# Minibinder design against an SRPBCC family protein from Planotetraspora

The site on this target poses a mixed chemical problem. Aromatic rings, leucines, valines and prolines offer a greasy surface, but arginines, a lysine and exposed backbone groups are scattered through and around it. A binder has to cover the nonpolar parts without leaving the polar ones unsatisfied. The target is an SRPBCC family protein from Planotetraspora, and the binder is a 68-residue, three-helix minibinder. The structures and binding outcomes on this page all come from a structure prediction model, not from laboratory measurement.

Target sequence: MRYEWGEYAFDGAVTVECPSADVLRWLVMPDLMSRWIAGLEAVTLIDSQPDVVGAHTRLDYGGGARSPGTFHGEVVELSDQILIRCYRPAFAQDKYERTVRYDLRAIGAATALRCSVQTRLLGVPAVLRRLPQRNEQVHLNRSLERLRSLAGGRQQLPLLRRIRDSGLQAQPL

Starting binder sequence: KLSEEDLEYFRWLFDRWAGGDGGEFSEYADLPDAERIRAIRAELKAKYKDEWDDEIDEYFDELLEAVE

Predicted structure:
């Protein structure tokens, strides 16, 4: 089989009922990230502050049979209105990369948040790349809805949330 | 022949690609790997028959050989 780079992209959006500075904190702080990104077990800051360009985090989704495993993320752009991270899986860093961009726009006391995901990968024929895009869109939408609920002062019961998350195709955000 | 590293990557991709609970192929989630790959291959070939080519068959053939 011949290896070729391919790519796919998708996005999601949510309005969060809190100021953009608070939304940004939920996006960058390791202990907050694990609360809204579905299926994420832990985020570890490796050797810097979380809110700087170059910040390096390790995302652990656990070791289940269908777990995405461990990813390494790096902040490549950060301002009051934009956060961009580049992610690579720990075991296949040269074969798969994912760029996640957040755009934050203040609307009164609320924030319009858009998350754009671009994935580059080796070895998947173009027609088959449609399948991960659909599954990952579901995970993004659920994670963004969780963010909206948590940052806006609402919470779901932890047990019911875990039951709903079982089997999701989790991804780094 | 796939190296162990390439096999691990393709299997990881397949799991991301094929979905789990809540995904398109969740009904096959509990099958042994070879049976799961064959079932998904058959369903995709039927769905995308106008775009199915030898490269896609080769992809699945290599996956199947790797899981035996």
């Amino acid at each position: 089989m011949r290896y070729e780079w391919g790519e796919y992209a998708f996005d999601g959006a949510v309005t969060v009922e809190c100021p953009s500075a608070d939304v940004l904190r939920w996006l960058v702080m390791p202990d907050l990230m694990s609360r809204w990104i579905a299926g994420l077990e832990a985020v570890t800051l490796i050797d810097s502050q979380p809110d700087v360009v170059g910040a390096h985090t390790r995302l652990d989704y656990g070791g289940g049979a269908r777990s995405p495993g461990t990813f390494h993320g790096e902040v490549v752009e950060l301002s009051d209105q934009i956060l961009i991270r580049c992610y690579r899986p720990a075991f296949a860093q040269d074969k798969y990369e994912r760029t996640v961009r957040y755009d934050l726009r203040a609307i009164g006391a609320a924030t319009a948040l858009r998350c754009s995901v671009q994935t580059r990968l080796l070895g998947v024929p173009a027609v088959l790349r449609r399948l991960p895009q659909r599954n990952e869109q579901v995970h993004l939408n659920r994670s963004l809805e969780r963010l909206r609920s948590l940052a806006g002062g609402r919470q779901q019961l932890p047990l019911l949330r875990r039951i709903r998350d079982s089997g999701l195709q989790a991804q780094p955000l | 022949k796939l190296s162990e590293e390439d096999l691990e990557y393709f299997r990881w991709l397949f799991d991301r690609w094929a979905g789990g609970d809540g995904g398109e192929f969740s009904e096959y989630a509990d099958l042994p790997d070879a049976e799961r790959i064959r079932a998904i291959r058959a369903e995709l070939k039927a769905k995308y028959k106008d775009e199915w080519d030898d490269e896609i068959d080769e992809y699945f053939d290599e996956l199947l050989e790797a899981v035996e």

In the starting model, helix 1 of the binder does much of the work. Binder Trp12 lies against target Phe71, Pro89, Phe91 and Tyr96, while binder Phe10 sits on target Met1, Tyr3 and Gly123. Helix 3 adds Ile56 and Tyr59, which cover target Pro125 and its neighbors. Each trial below is compared with the best design so far.

## Trial 1: A66E

The replacement puts a glutamate near the end of helix 3. It is predicted to improve binding, and the new design is carried forward. Binder Ala66 has no steady contact with the target, and Glu66 only grazes target Tyr3. Elsewhere, binder Asp53 now rests against target Val127. These contacts are too slight to explain the gain with any confidence.

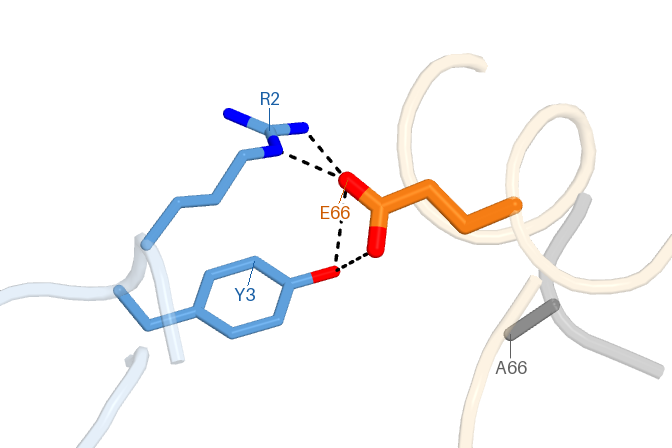
A66E on the binder, with the old side chain in gray, the new one in orange and target residues Arg2 and Tyr3 in blue. Each close-up shows one of several predicted models, with close polar atoms joined by dashes; the discussion ignores those that don't recur across predictions.

## Trial 2: G22P

This replacement is in the loop after helix 1, on the design that carries A66E. It is predicted to improve binding and becomes part of the best design so far. Binder Gly22 lightly touches target Gly63, Ser67 and Pro68; Pro22 lightly touches target Tyr61 instead. As the contacts stay weak, the benefit may come from proline's stiffer backbone holding the loop in shape, though the contacts can't confirm this.

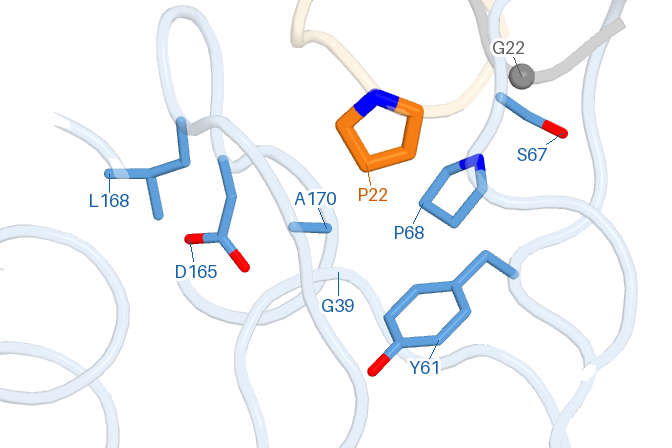
G22P in the binder loop, with nearby target residues including Tyr61, Ser67 and Pro68.

## Trial 3: F10Y and W12M

Both replacements are on helix 1. Together they are predicted to impair binding severely, so the best design so far stands. Binder Phe10 packs against target Tyr3 and Gly123, whereas Tyr10 makes only faint contact with target Arg2 and Gly123. Binder Trp12 covers target Phe71, Pro89, Phe91 and Tyr96; Met12 keeps Pro89 and Tyr96, adds Pro68, and loses both phenylalanines. Binder Arg16 also leaves target Pro68, and Tyr48 loses its hydrogen bond to target Gln169. Losing the broad aromatic surface of tryptophan is a likely contributor, but the pair can't be separated here.

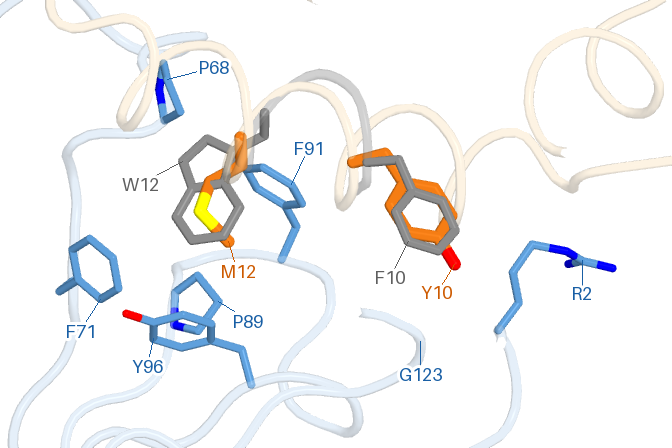
F10Y and W12M on helix 1, with target residues Arg2, Pro68, Phe71, Pro89, Phe91, Tyr96 and Gly123.

## Trial 4: G23S

The loop glycine next to Pro22 becomes serine. The change is predicted to impair binding by a large margin and is dropped. Neither binder Gly23 nor Ser23 has a steady contact with the target, and no other contact change accounts for the loss. The cause remains open.

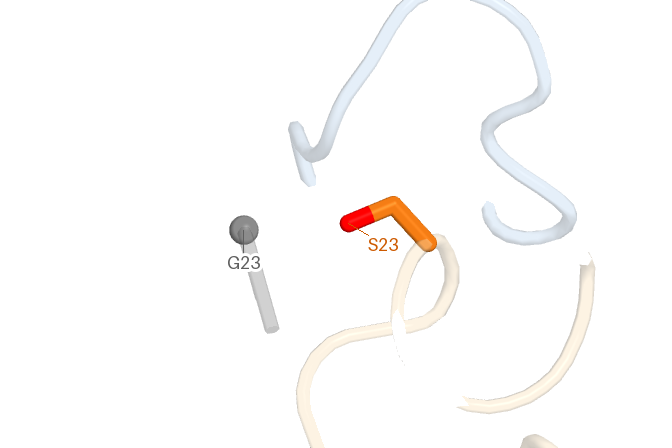
G23S in the binder loop, where no target residue is close enough to be drawn.

## Trial 5: F10Y and G23A

One replacement is on helix 1 and the other in the loop, again on the design with A66E and G22P. The pair is predicted to impair binding strongly, and the best design so far is unchanged. Before the edits, binder Phe10 packs on target Tyr3 and Gly123, while Gly23 touches nothing steadily. Afterward, neither Tyr10 nor Ala23 is placed reliably enough for its contacts to be read. The model therefore offers no contact-based reason, and neither replacement can be singled out.

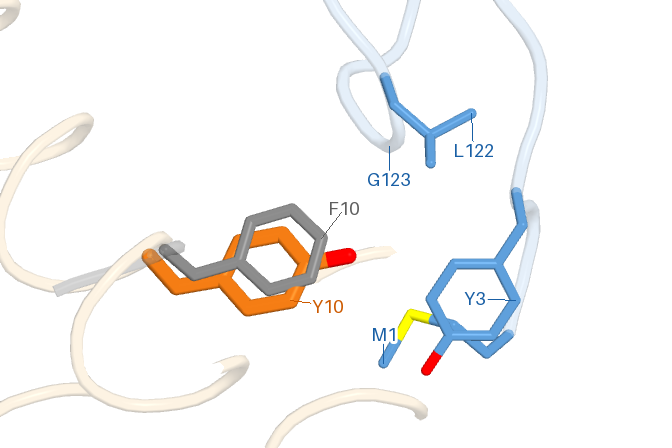
F10Y on helix 1, with target residues Met1, Tyr3, Leu122 and Gly123.

## Trial 6: R11L and Y59F

These replacements fall on helix 1 and helix 3. Together they are predicted to improve binding, and both are kept. Binder residue 11 has no steady target contact as either arginine or leucine. Binder Tyr59 packs on target Met1, Pro125 and Leu128, and its side chain hydrogen-bonds to the backbone of target Gly123. Phe59 gives up that bond and the Met1 contact but stays on Pro125 and Leu128. Binder Lys47 gains a side-chain hydrogen bond to the backbone of target Gly167, while Arg16 leaves target Pro68. A purely nonpolar ring plausibly suits Pro125 and Leu128, but the share owed to each replacement is unknown.

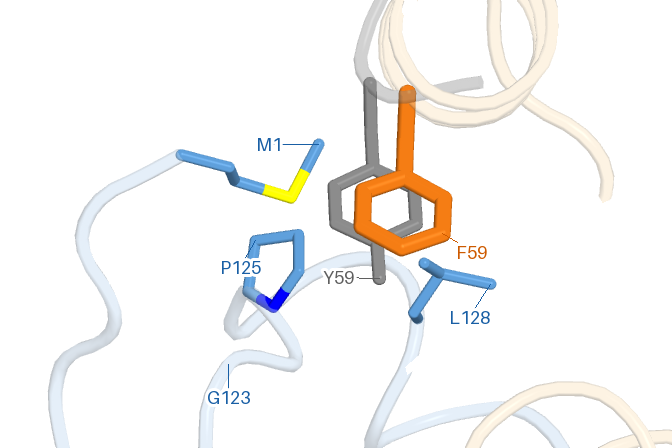
Y59F on helix 3, with target residues Met1, Gly123, Pro125 and Leu128.

## Trial 7: F10M and F59Q

Two phenylalanines are replaced, one on helix 1 and one on helix 3. The result is predicted to impair binding heavily, and neither change is retained. Binder Phe10 sits on target Tyr3 and Gly123; Met10 moves to target Met1. Binder Phe59 packs on target Pro125 and Leu128, and Gln59 touches both as well as Val127. New contacts from binder Trp17 to target Leu131 and from Glu55 to target Arg130 don't rescue the design, and binder Asp53 loses target Val127. Gln59 shows that contact alone isn't enough: its polar amide is probably a poor match for these nonpolar neighbors. The part played by Met10 isn't isolated.

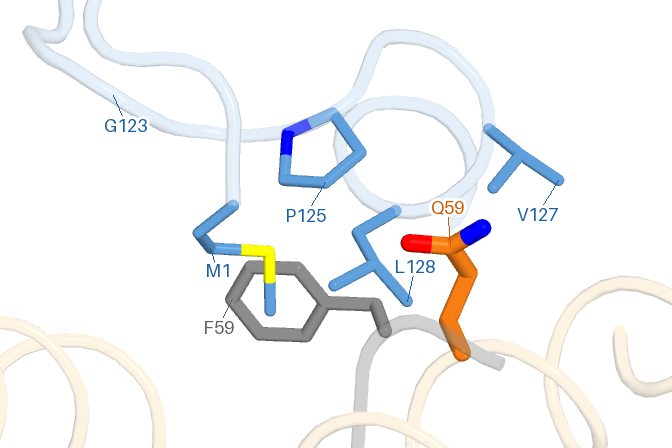
F59Q on helix 3, with target residues Met1, Gly123, Pro125, Val127 and Leu128.

## Trial 8: R16L

This helix 1 replacement swaps a charged side chain for a nonpolar one. It is predicted to impair binding, and the arginine stays. Binder Arg16 hydrogen-bonds through its side chain to the backbones of target Pro68 and Ala170, and also packs on target Phe71 and Gln169. Leu16 packs on target Pro68 and Tyr96 but can't form those side-chain bonds, which is a likely reason for the loss. The whole pose also shifts: binder Phe14 leaves target Leu128 and Trp17 leaves Leu121, while binder Phe25, Tyr48 and Glu51 pick up nonpolar contacts.

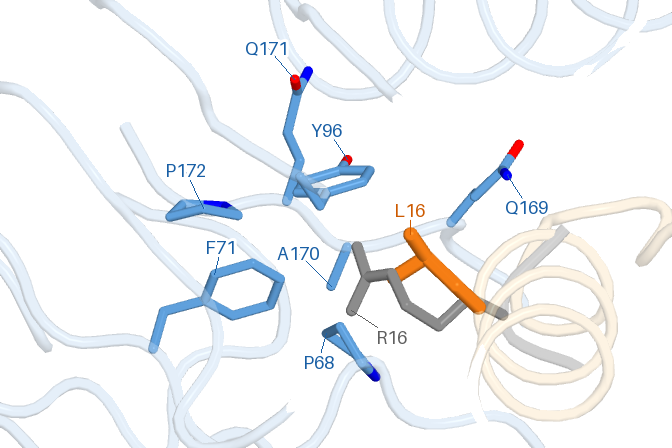
R16L on helix 1, with target residues including Pro68, Phe71, Tyr96, Gln169 and Ala170.

## Trial 9: R16F

The same arginine is now replaced by phenylalanine. This is predicted to impair binding by a wide margin, so Arg16 is again retained. Phe16 keeps the contact with target Phe71 and adds Gln171, but the hydrogen bonds to the backbones of Pro68 and Ala170 vanish. Binder Phe10, Phe14 and Trp17 lose their contacts with target Tyr3, Leu128 and Leu121, respectively. As with leucine, nonpolar contact seems unable to replace arginine's polar reach.

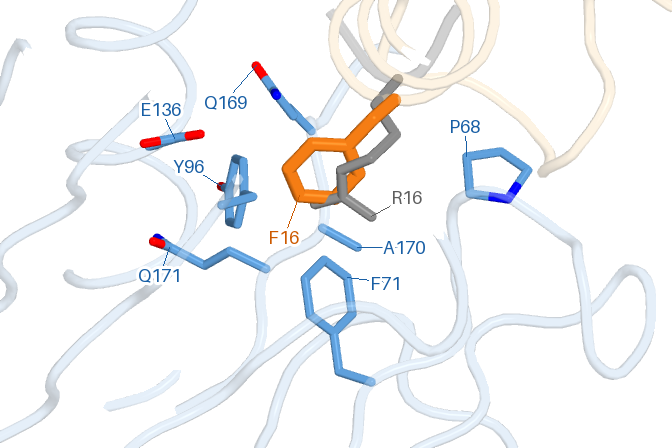
R16F on helix 1, with target residues including Pro68, Phe71, Gln169, Ala170 and Gln171.

## Trial 10: F14Y and Y28T

One replacement is on helix 1, the other in the loop that follows. The double change is predicted to impair binding greatly and goes no further. Binder Phe14 packs on target Leu128, but Tyr14 has no steady contact; residue 28 has none before or after. The pose shifts, and binder Asp6 loses its hydrogen bond to target Tyr3. The added hydroxyl may fit badly beside Leu128, but an effect of Y28T can't be excluded.

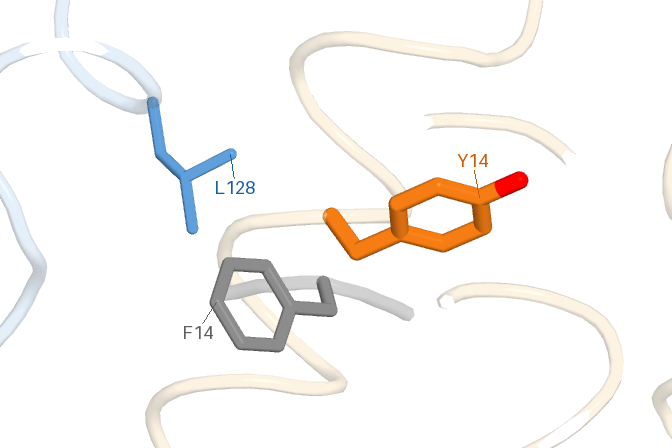
F14Y on helix 1, with target residue Leu128.

## Trial 11: F60Y

This single replacement adds a hydroxyl to a helix 3 ring. It is predicted to impair binding strongly, and Phe60 remains. Binder Phe60 only brushes target Leu128, and Tyr60 loses even that. The pose moves: binder Phe14 leaves Leu128, Leu13 trades target Tyr96 for Val127, and Asp6 loses its bond to Tyr3. So small a direct contact doesn't explain so large a loss.

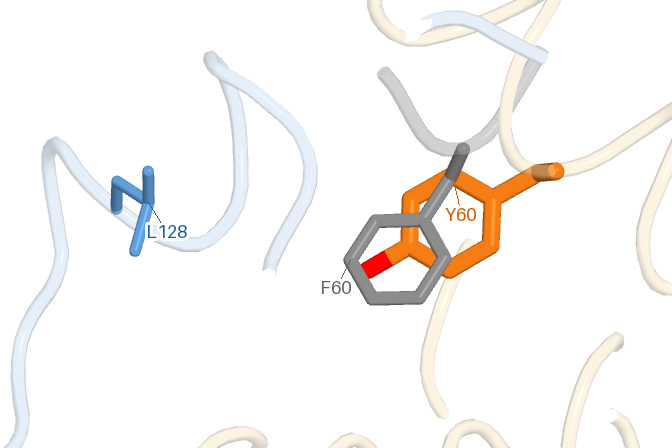
F60Y on helix 3, with target residue Leu128.

## Trial 12: E5Q and I56F

The replacements are on helices 1 and 3. In combination they are predicted to impair binding badly, and both are discarded. Binder Glu5 forms a salt bridge with target Lys95, though it also lies near the like-charged Asp94. Gln5 instead makes a side-chain hydrogen bond to the backbone of target Phe91. Binder Ile56 packs on target Val127, Leu128 and Leu131, while Phe56 has no steady contact. The larger ring may not fit where isoleucine does, but the lost salt bridge could matter too.

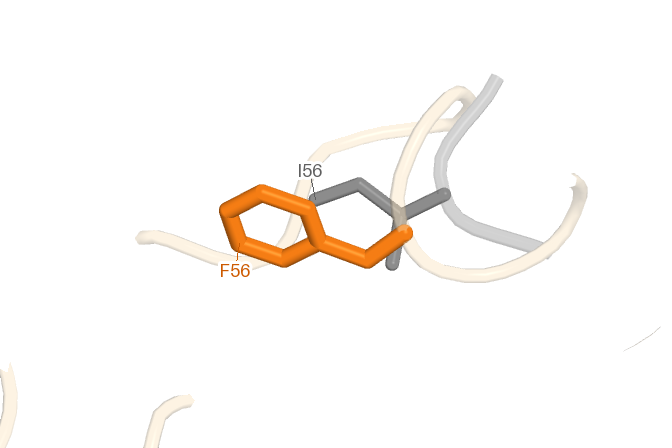
I56F on helix 3, where no target residue is close enough to be drawn.

## Trial 13: D15A

This helix 1 replacement removes a negative charge. It is predicted to leave binding essentially unchanged, so the best design so far is kept as it is. Neither binder Asp15 nor Ala15 has a steady contact with the target, which is consistent with the flat result.

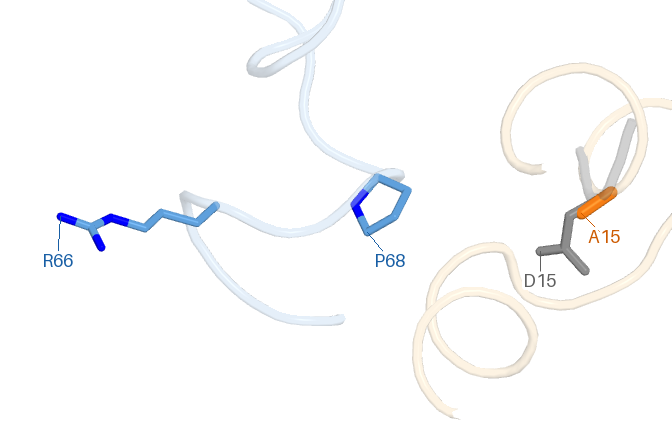
D15A on helix 1, with target residues Arg66 and Pro68.

## Trial 14: F10Y and G23A

The pair from trial 5 returns, now on a design that also carries R11L and Y59F. This time it is predicted to improve binding, and both replacements are carried forward. Binder Tyr10 keeps Phe10's packing on target Tyr3 and Gly123 and adds a side-chain hydrogen bond to the backbone of Gly123. Ala23 lightly touches target Gly63. In trial 6, Tyr59 gave up a bond to that same Gly123 backbone, so Y59F may have made room for Tyr10. That is an inference, and the pair's separate effects remain unknown.

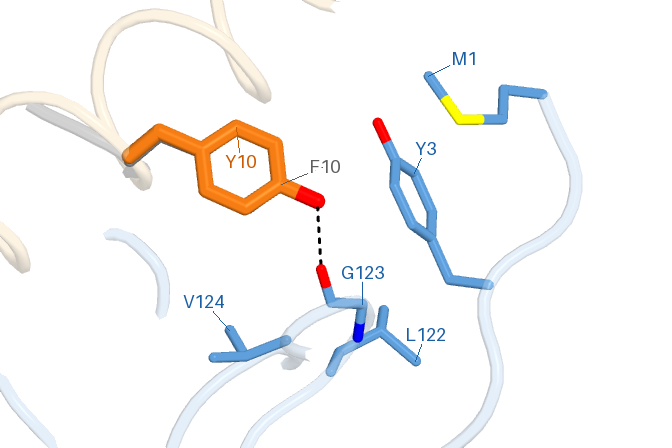
F10Y on helix 1, with target residues Met1, Tyr3, Leu122, Gly123 and Val124.

## Trial 15: D15A

The alanine replacement is repeated on the design that now has Tyr10 and Ala23. Predicted binding again stays about the same, and Asp15 is kept. Residue 15 still has no steady target contact in either form. Binder Glu66 trades packing on target Met1 for a salt bridge with Arg2, and Tyr48 loses its hydrogen bond to Gln169, with no clear net effect.

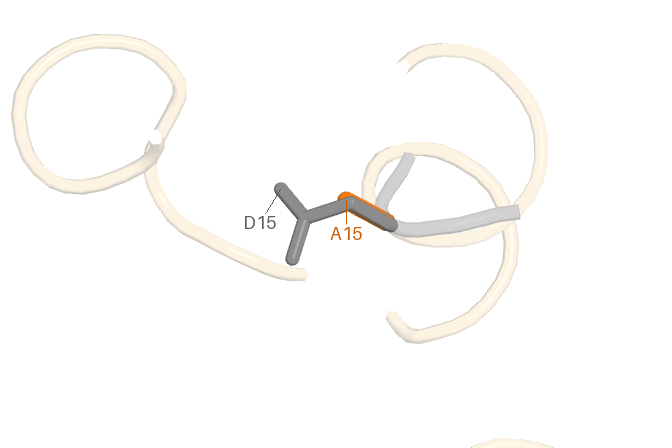
D15A on helix 1, where no target residue is close enough to be drawn.

## The overall best design

The best design is the one from trial 14, with A66E, G22P, R11L, Y59F, F10Y and G23A. It is predicted to bind far better than the starting design, and its modelled interface is confident.

Final binder sequence: KLSEEDLEYYLWLFDRWAGGDPAEFSEYADLPDAERIRAIRAELKAKYKDEWDDEIDEFFDELLEEVE

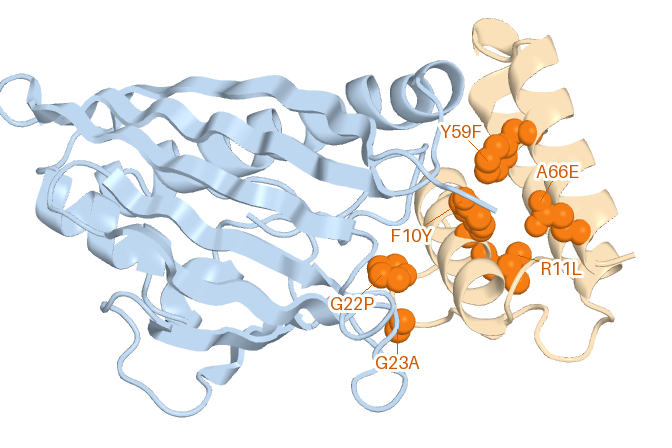
The final complex, with the target in pale blue, the binder in pale orange and the side chains that differ from the start as orange spheres.

## What this target wants from a binder

The predictions favor a helix 1 that combines aromatic cover with precise polar contacts. At position 12, tryptophan spans target Phe71, Pro89, Phe91 and Tyr96; methionine appeared only in a losing pair, so the case for the large ring is strong but not isolated. Position 16 gives the clearest lesson: arginine reaches backbone groups on the target, and both nonpolar substitutes do worse when tested alone.

Position 10 favors an aromatic ring near target Tyr3 and Gly123. Tyrosine there depends on its setting, losing in two pairs and winning in one after Y59F. On helix 3, position 59 appears to want a nonpolar ring against Pro125 and Leu128, and isoleucine at 56 suits the Val127, Leu128 and Leu131 patch, although both readings rest on paired trials.

It seems best to avoid adding hydroxyls at positions 14 and 60, with the evidence at 14 again coming from a pair. The loop deserves caution: proline at 22 helps, serine at 23 hurts, and alanine at 23 has gone both ways alongside F10Y. Position 15 tolerates alanine without benefit. A replacement that fails in one design may merit another try once its neighbors change.